Mutating a minibinder against a NIPSNAP domain-containing protein

The target was a NIPSNAP domain-containing protein from Chloroflexota.

Target sequence: MDQMRSYTINKGMMDSWIKLFESGIKPAHEAVGMPVVATWVNADHNQFIWVRRFPDGADVPAKESEFRESEGFKSLGTQPGDHIAKMDVQNLEQGKLAA

Starting binder sequence: GYEGWSEDEQGVKAINLLAEIREILENGGDLEEVKEKFKEVIELLKLLVKKYPDKKKVVEEFEEAIKEYADKDREKLLELAEEIKHFLFMLFGI

Structure prediction before any mutation:
């Protein structure tokens, strides 16, 4: 199962957010088996959109709890809250694209 | 109610309610609307900390602070909304 997350980023903080995402958030997700599969920034440069992947058959709430208990997550401290203004989250079913 | 929601859904809702509160306060909006939204935030926080007895007291302190400033101090309410946001992101965010 893939999960799309769209974050409105505080004005002037997108570049700092991307650095935090690459150096901390992405590696923290990889460490618990929830890899980041895609990222985007919208044309207005104020929304960061990304997708994380859960293992096949995972208990999604349990994996999310495992991530929040991880050292990678805890090491982020106040930094995510410093950047993120609001959040939108959608769980995604895998689509089959025509060959 | 929020009891059937996952922890992630509860946390996301709380963050977005805090964003709405900040916007109302910054624009000189209605403190009764702010008070109602803080009640929802506290409901969500209480659900989120159910399994963390050491965090229940922190949520009670937020609730008491909200009651103290609800009708009189927009700047203190803004500071409190930011403090609750950081609490959420340290425990339940991303």
């Amino acid at each position: 199962m893939d999960q799309m997350r769209s974050y409105t980023i505080n004005k002037g903080m997108m570049d700092s957010w991307i650095k935090l995402f690459e150096s901390g958030i992405k590696p923290a997700h990889e460490a618990v088996g929830m890899p980041v599969v895609a990222t985007w920034v919208n044309a207005d440069h104020n929304q960061f959109i990304w997708v994380r992947r859960f293992p096949d058959g995972a208990d999604v709430p349990a994996k999310e709890s495992e991530f929040r208990e991880s050292e990678g997550f805890k090491s982020l401290g106040t930094q995510p809250g410093d950047h993120i203004a609001k959040m939108d989250v959608q769980n995604l079913e895998q689509g089959k694209l025509a060959a | 109610g929020y009891e059937g929601w996952s922890e992630d859904e509860q946390g996301v809702k709380a963050i977005n309610l805090l964003a709405e509160i900040r916007e109302i306060l910054e624009n000189g909006g209605d403190l009764e609307e702010v008070k109602e939204k803080f009640k929802e935030v506290i409901e969500l926080l209480k659900l989120l900390v159910k399994k963390y007895p050491d965090k229940k007291k922190v949520v009670e302190e937020f609730e008491e602070a909200i009651k103290e400033y609800a009708d009189k101090d927009r700047e203190k309410l803004l500071e409190l909304a930011e403090e609750i946001k950081h609490f959420l992101f340290m425990l339940f965010g991303i």

No binding measurements enter this account; all structures and effects were predicted.

With the starting design as the baseline, p.Phe89Val/p.Phe92Glu/p.Gly93Phe greatly lowered predicted affinity. In binder helix 4, Phe89 had rested against target Pro80, Gly81, Ile84 and Met87, whereas the smaller valine reached only the first two. Binder position 92 lost its backbone hydrogen bond to target Arg68. The new Phe93 in the binder's terminal loop found target Ile25, Phe67, Phe73 and Ile84, apparently without making up the losses.

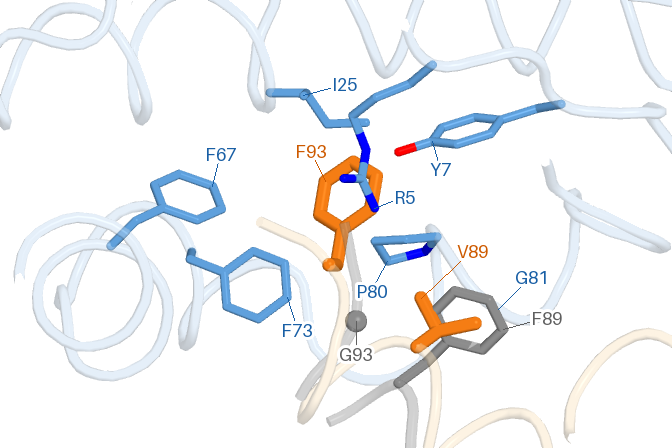
Mutations p.Phe89Val/p.Gly93Phe, with old side chains gray, new ones orange, and target residues, including Ile25, Phe73 and Pro80, blue. Each close-up shows one of several predicted models, with close polar atoms joined by dashes; only those that persist from model to model count as bonds in the text.

The next mutant carried p.Gly11Gln/p.Ile15Val/p.His86Asn, and predicted binding improved. Binder His86 had only leaned on target Gly81; asparagine kept that contact, reached Thr78 and hydrogen-bonded to Asp82, as suits an amide beside a carboxylate. In binder helix 1, Val15 preserved the contact with target Met87, which Gln11 grazed. The new hydrogen bond may have helped, but no mutation was tested alone. This mutant became the incumbent, the design on which further mutations were made.

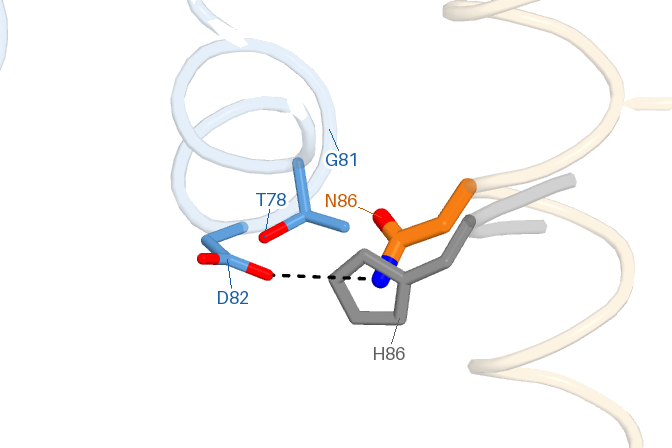
Mutation p.His86Asn with target Thr78, Gly81 and Asp82.

In terms of modelled binding, p.Asp8His/p.Glu82Tyr/p.Lys85Asn made the binder far inferior to the incumbent. Histidine at binder position 8 exchanged a hydrogen bond to target Gln3 for one to Glu64. In binder helix 4, Tyr82 found no stable partner, while Asn85 retained lysine's bonds to the backbone of target Gly81 and Ile84. These contacts did not explain so large a decline.

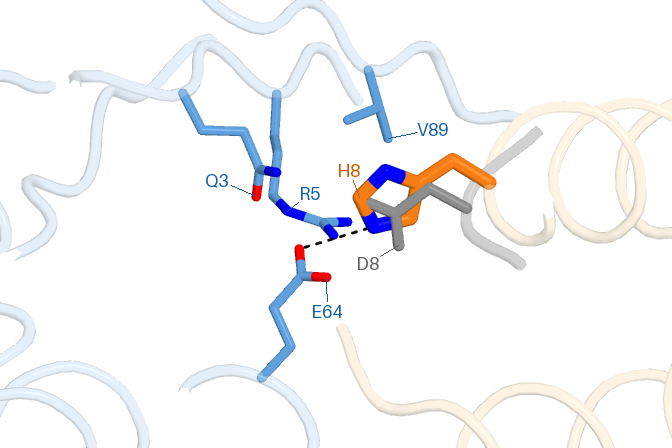
Mutation p.Asp8His with target Gln3, Glu64 and Val89.

Following p.Ile94Pro, predicted binding was enhanced. The binder's terminal isoleucine had touched target Ile25, His29, Phe67 and Phe73, with a backbone hydrogen bond to Arg52. Proline instead nestled against target Tyr7, Ile25 and Pro80, its backbone bonding to Arg5 and Tyr7. Its nonpolar ring restricts backbone rotation and may have held the terminus in a suitable position. This mutant became the incumbent.

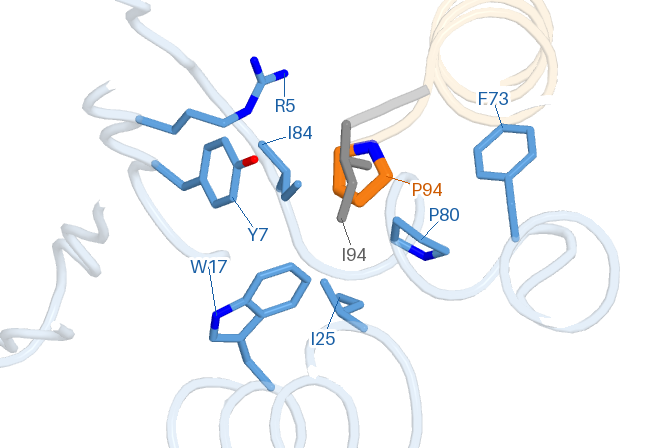
Mutation p.Ile94Pro with target Arg5, Tyr7, Ile25 and Pro80.

For computed binding, p.Glu7Tyr/p.Asn16Arg/p.Phe89Ile was very harmful. In binder helix 1, Tyr7 could not keep glutamate's salt bridge to target Arg68, and Arg16 traded a hydrogen bond to the backbone of target Met87 for a salt bridge to Asp88. Binder Ile89 still covered phenylalanine's patch, so the lost polar contacts may have contributed.

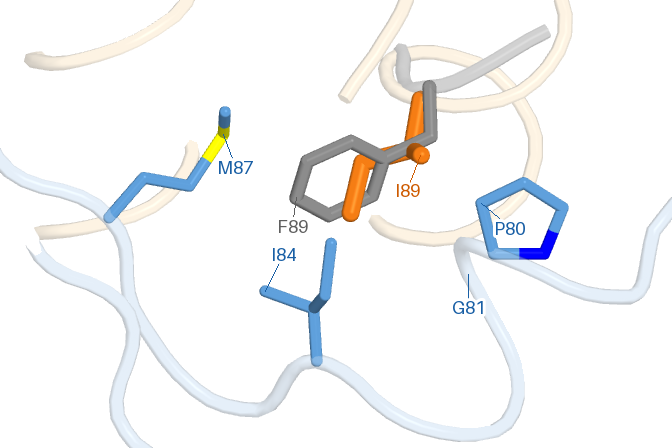
Mutation p.Phe89Ile with target Pro80, Gly81, Ile84 and Met87.

The mutant p.Glu82Asp/p.Phe89Met/p.Pro94Ser merited a look because it severely impaired predicted binding. Binder Met89 lost the aromatic ring's contacts with target Ile84 and Met87. Binder Ser94 still hydrogen-bonded to target Arg5 and Tyr7 but left Ile25 and Pro80 for Phe67, and the binder's Asp82 made no lasting contact. Poorer nonpolar packing was a plausible cause.

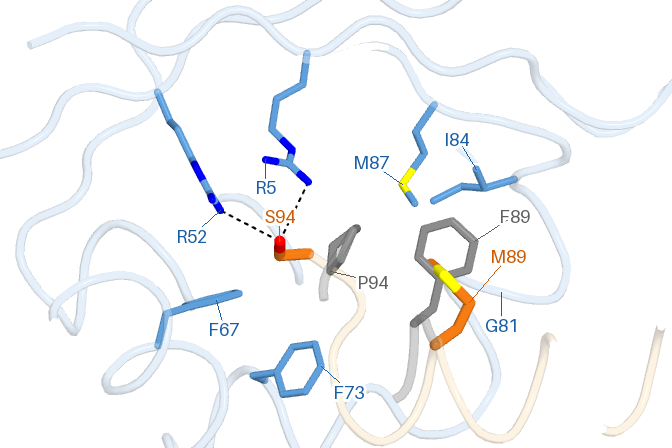
Mutations p.Phe89Met/p.Pro94Ser with target Arg5, Phe67, Ile84 and Met87.

Relative to the incumbent, p.Ala19Glu/p.Glu82Trp/p.Phe89Leu sharply lowered predicted affinity. Binder Leu89 held target Ile84 and Met87 but lost Gly81, and binder Trp82 only brushed target Asp82. Although Glu19 added a contact with target Ala85, its helix 1 neighbours Gln11, Val12 and Val15 each lost one along the same target strand, suggesting a less snug helix.

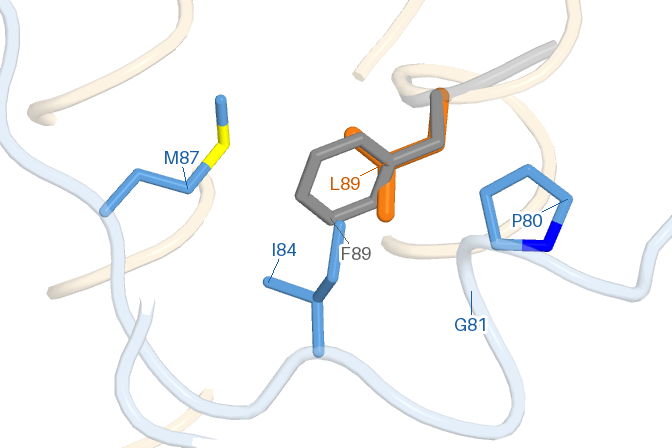
Mutation p.Phe89Leu with target Gly81, Ile84 and Met87.

Next came p.Asp8Asn/p.Tyr52His/p.Gly93Gln, and modelled binding worsened. Binder Asn8 bonded to target Glu64 in place of Gln3, and binder loop position 52 lost its faint contact with target Arg68. Binder Gln93 gained a hydrogen bond to target Arg52 and lay against Phe67 and Phe73, but the adjacent Pro94 lost target Ile25. A side chain at position 93 may have displaced the terminus.

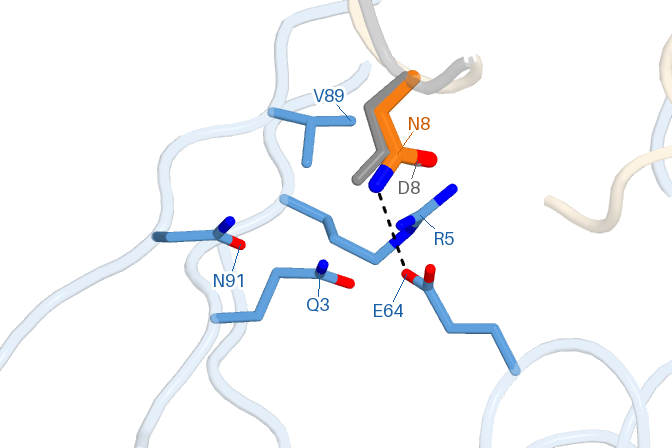
Mutation p.Asp8Asn with target Gln3, Glu64 and Val89.

As a predicted binder, the p.Lys85Glu mutant was far inferior to the incumbent. Binder Lys85 had lain against target Gly81 and hydrogen-bonded to the backbone of Gly81 and Ile84; glutamate scarcely reached either. Backbone carbonyls at the end of a helix generally welcome a positive hydrogen-bond donor, so a carboxylate was probably mismatched here. This single mutation isolated the importance of position 85.

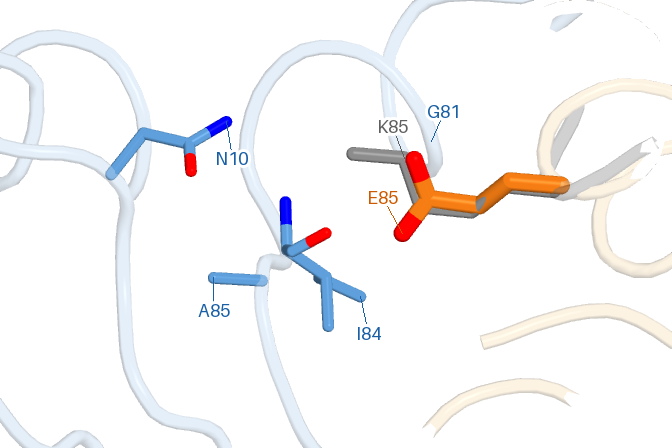
Mutation p.Lys85Glu with target Gly81, Ile84 and Ala85.

Following p.Val12Ile/p.Ala19Pro/p.Pro94Ala, computed binding was greatly reduced. Binder Ala94 kept only the backbone bond to target Tyr7, losing all of proline's packing, and binder Ile12 lost target Asp88. Binder Pro19 still touched target Lys86, but proline lacks the amide hydrogen that a helix normally uses and may have strained helix 1.

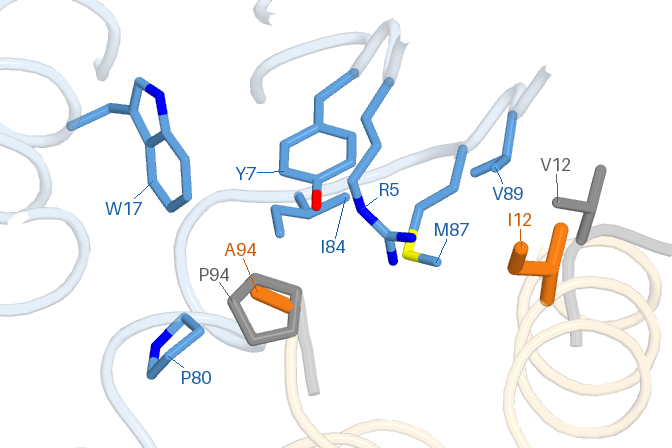
Mutations p.Val12Ile/p.Pro94Ala with target Arg5, Tyr7, Met87 and Val89.

For predicted binding, p.Ile66Val was essentially inconsequential. Neither side chain at this position in binder helix 3 made a persistent target contact, so removing a methyl group had little to disturb at the interface. The incumbent was retained.

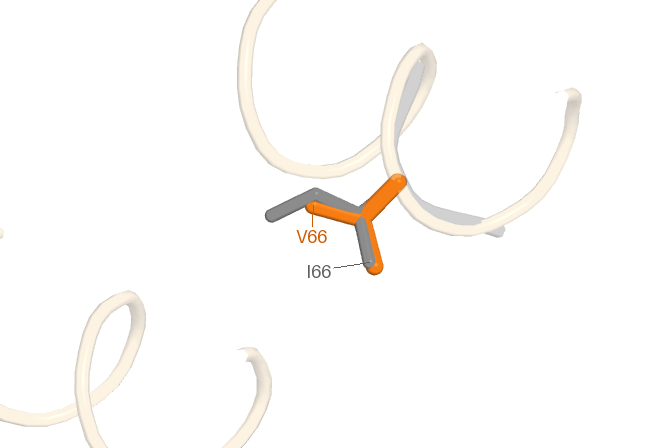
Mutation p.Ile66Val, with no target residue close enough to draw.

The mutant p.Val15Ser/p.Lys85Arg/p.Leu91Glu deserved attention because it strongly impaired modelled binding. Binder Val15 had sat against target Lys86 and Met87, whereas the small, polar serine merely skimmed Met87. Binder Arg85 preserved the backbone hydrogen bonds but not the packing against target Gly81, and binder Glu91 lost leucine's light contacts with target Arg68 and Phe73. Keeping a positive charge at position 85 was thus not enough in this combination.

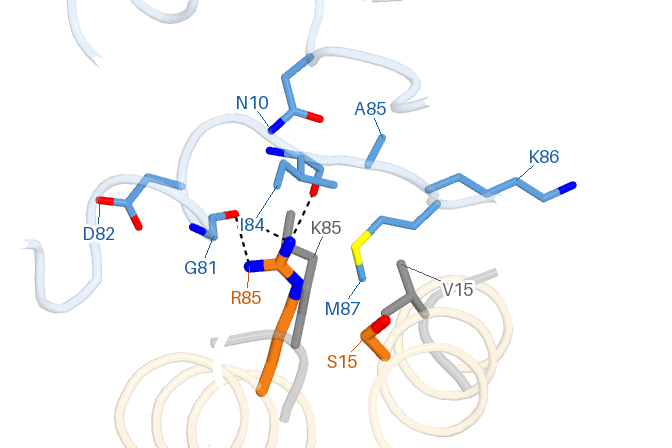
Mutations p.Val15Ser/p.Lys85Arg with target Gly81, Ile84, Lys86 and Met87.

With the incumbent as the baseline, p.Glu32Lys left predicted affinity about level. The mutation reversed a charge in binder helix 2, where neither glutamate nor lysine engaged the target, which probably explained the indifference. The incumbent again stayed.

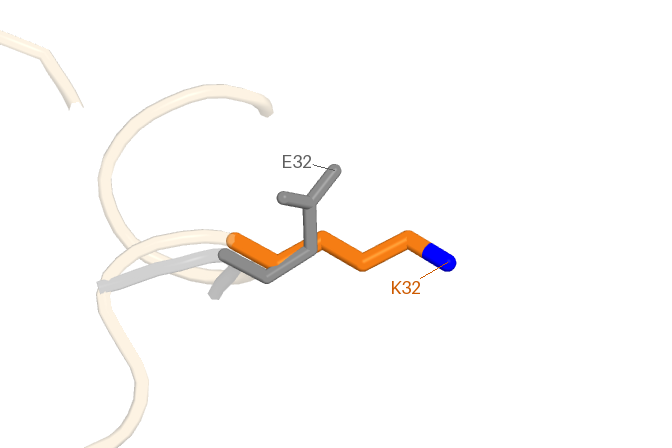
Mutation p.Glu32Lys, with no target residue near enough to show.

The following mutant combined p.Val15Tyr/p.Tyr52Asp/p.Phe89Tyr, and predicted binding worsened drastically. The binder could not be placed reliably on the target, so the new contacts were unknown. Binder Val15 and Phe89 had both abutted target Met87, and two larger tyrosines might have crowded that spot, although this remained conjecture.

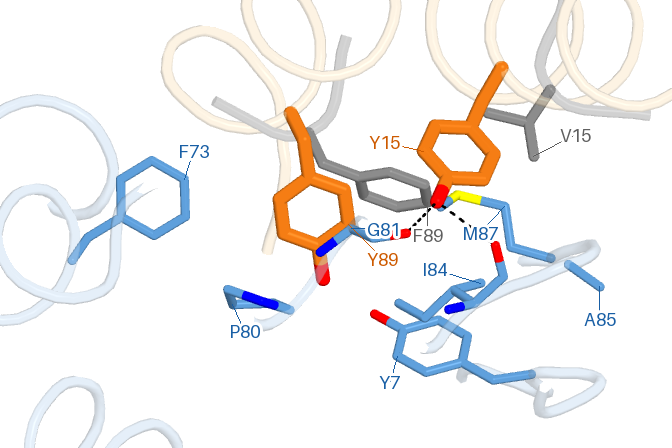
Mutations p.Val15Tyr/p.Phe89Tyr with target Pro80, Ile84 and Met87.

In terms of computed binding, p.Tyr52Trp/p.Glu82Gln/p.Pro94Glu left the binder far below the incumbent. Binder Gln82 gained a hydrogen bond to the backbone of target Gly81, while binder Trp52 had no regular partner. Binder Glu94 moved to target His29 and Trp50, abandoning proline's packing and its backbone bonds to target Arg5 and Tyr7. A charged side chain plausibly suited this largely nonpolar pocket poorly.

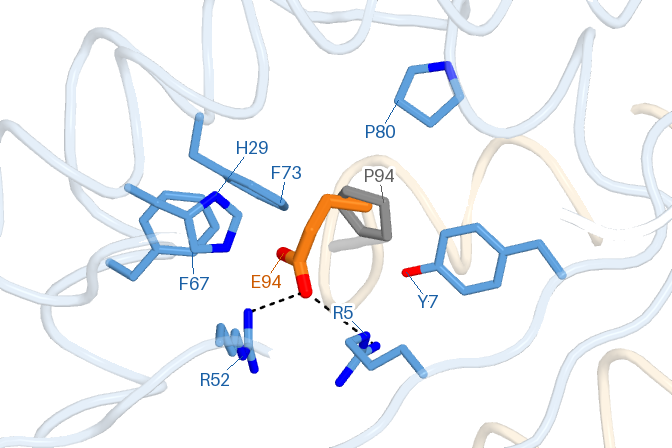
Mutation p.Pro94Glu with target Arg5, Tyr7, His29 and Pro80.

Following p.Glu32Lys/p.Ile66Val/p.Glu82Gln, predicted binding was enhanced. Binder Glu82 had placed a negative charge near target Asp82; neutral glutamine removed that pairing and hydrogen-bonded to the backbone of target Gly81. Binder Phe89 and Pro94 also gained contacts with target Pro80 and Leu76, respectively. Because the other two mutations lay away from the interface and had each been about neutral alone, Gln82 was the likeliest cause, its benefit presumably masked in the previous mutant. All three passed into the new incumbent.

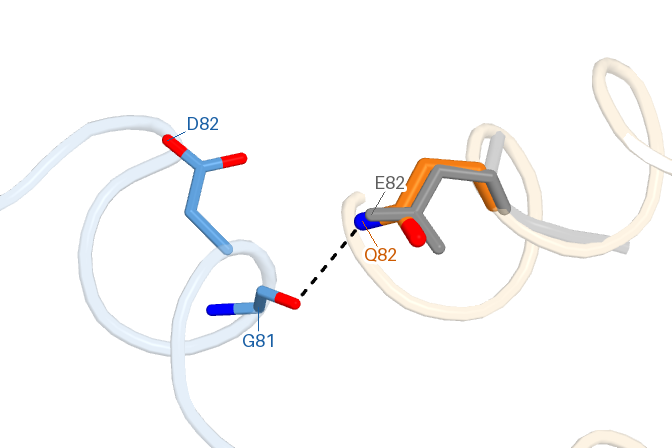
Mutation p.Glu82Gln with target Gly81 and Asp82.

For modelled binding, p.Asn16Gln/p.Asn86Pro/p.Phe92Met was highly damaging. Binder Gln16, one methylene longer than asparagine, lost the bond to the backbone of target Met87. Binder Met92 kept the backbone bond to target Arg68 but no longer packed there. Binder Pro86 still met target Thr78, yet Gln82, Lys85 and Phe89 in the same binder helix all lost contacts, consistent with distortion by proline.

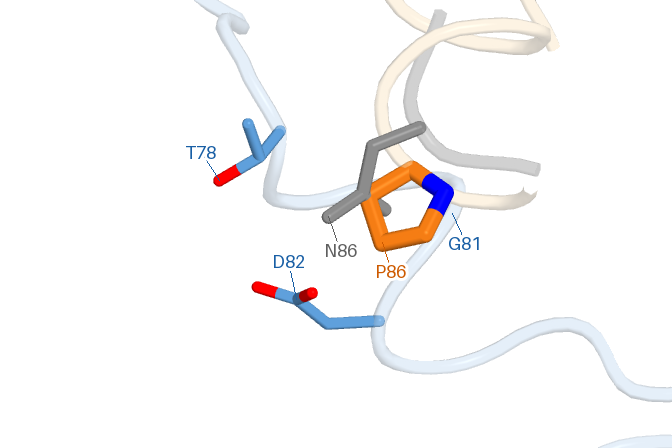
Mutation p.Asn86Pro with target Thr78, Gly81 and Asp82.

The mutant p.Gln11Tyr/p.Asn86Lys/p.Pro94Val was of interest because it greatly impaired predicted binding. Binder Tyr11 stayed against target Met87, but lysine at binder position 86 lost target Thr78. Binder Val94 still packed in the pocket, against target Tyr7, Ile25, Trp50 and Pro80, while losing the backbone bond to Tyr7. Nonpolar contact at the terminus was apparently not sufficient in this combination.

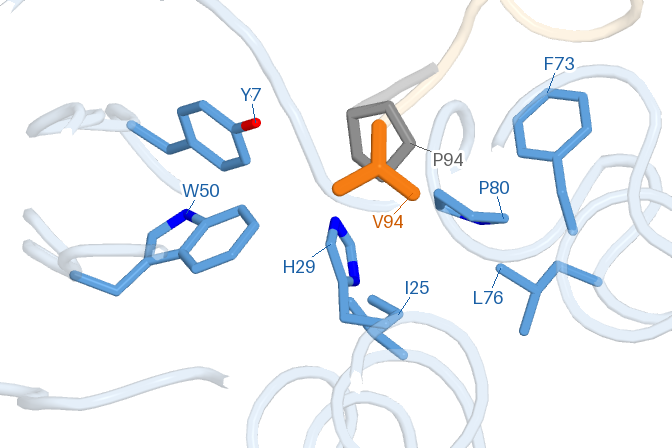
Mutation p.Pro94Val with target Tyr7, Ile25, Trp50 and Pro80.

Against the incumbent, p.Asp8Lys/p.Leu91Trp/p.Phe92Tyr steeply lowered computed affinity. Binder Lys8 removed a negative charge near target Glu64 but forfeited the hydrogen bond to Gln3. Binder Tyr92 lost the backbone bond to target Arg68, which the bulky Trp91 hardly touched. Binder Gln11 and Val12 also lost packing, so any electrostatic relief seemed to be outweighed.

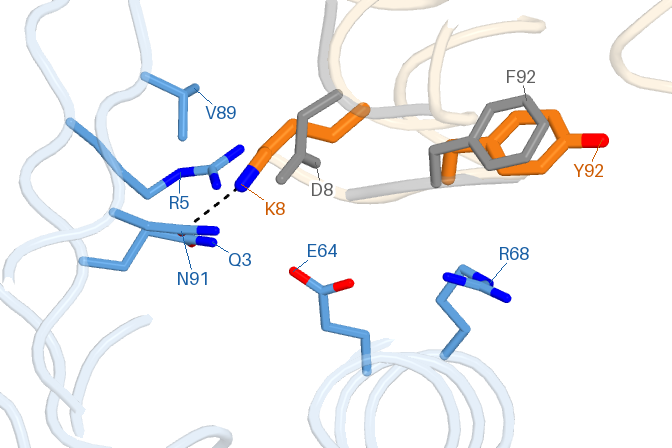
Mutations p.Asp8Lys/p.Phe92Tyr with target Gln3, Glu64, Arg68 and Val89.

The best design overall carried p.Gly11Gln/p.Ile15Val/p.Glu32Lys/p.Ile66Val/p.Glu82Gln/p.His86Asn/p.Ile94Pro. It was predicted to bind far better than the starting design, and its interface was modelled with confidence.

Final binder sequence: GYEGWSEDEQQVKAVNLLAEIREILENGGDLKEVKEKFKEVIELLKLLVKKYPDKKKVVEEFEEAVKEYADKDREKLLELAQEIKNFLFMLFGP

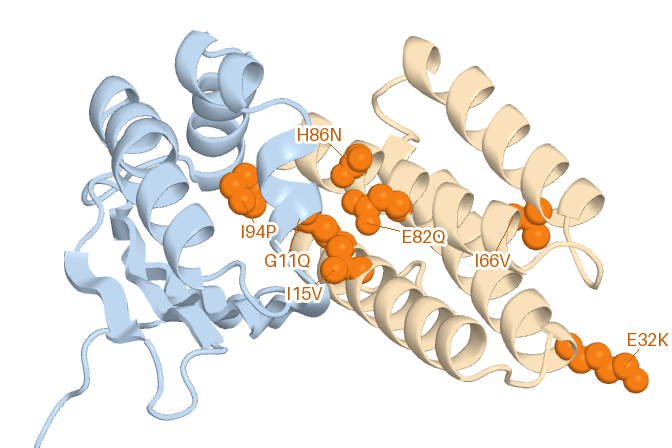
The final complex, with the target pale blue, the binder pale orange, and side chains that differ from the start as orange spheres.

The predictions favored a binder that engaged this target through helix 1, helix 4 and the terminus. In helix 1, Gln11 and the compact nonpolar Val12, Val15 and Ala19 followed the target strand from Lys86 to Val89, and the short amide of Asn16 bonded to its backbone. The acidic binder residues Glu7 and Asp8 paired with target Arg68 and Gln3, respectively.

In binder helix 4, the predictions favored neutral amides at positions 82 and 86, near the target's acidic Asp82, and lysine at 85 to donate hydrogen bonds to the target backbone. Binder Phe89 spanned target Pro80, Gly81, Ile84 and Met87, and binder Phe92 held target Arg68. Every mutant that replaced Phe89 fared far worse, although each carried other mutations too. At binder position 94, proline best combined nonpolar packing with backbone bonds to target Arg5 and Tyr7.

The clearest thing to avoid was a negative charge at binder position 85. With less certainty, because the mutations came in groups, the predictions also disfavored an acid at 82, proline within either contacting helix, serine or tyrosine at 15, replacement of Asp8, Asn16 or Gly93, and a tiny or charged side chain at 94.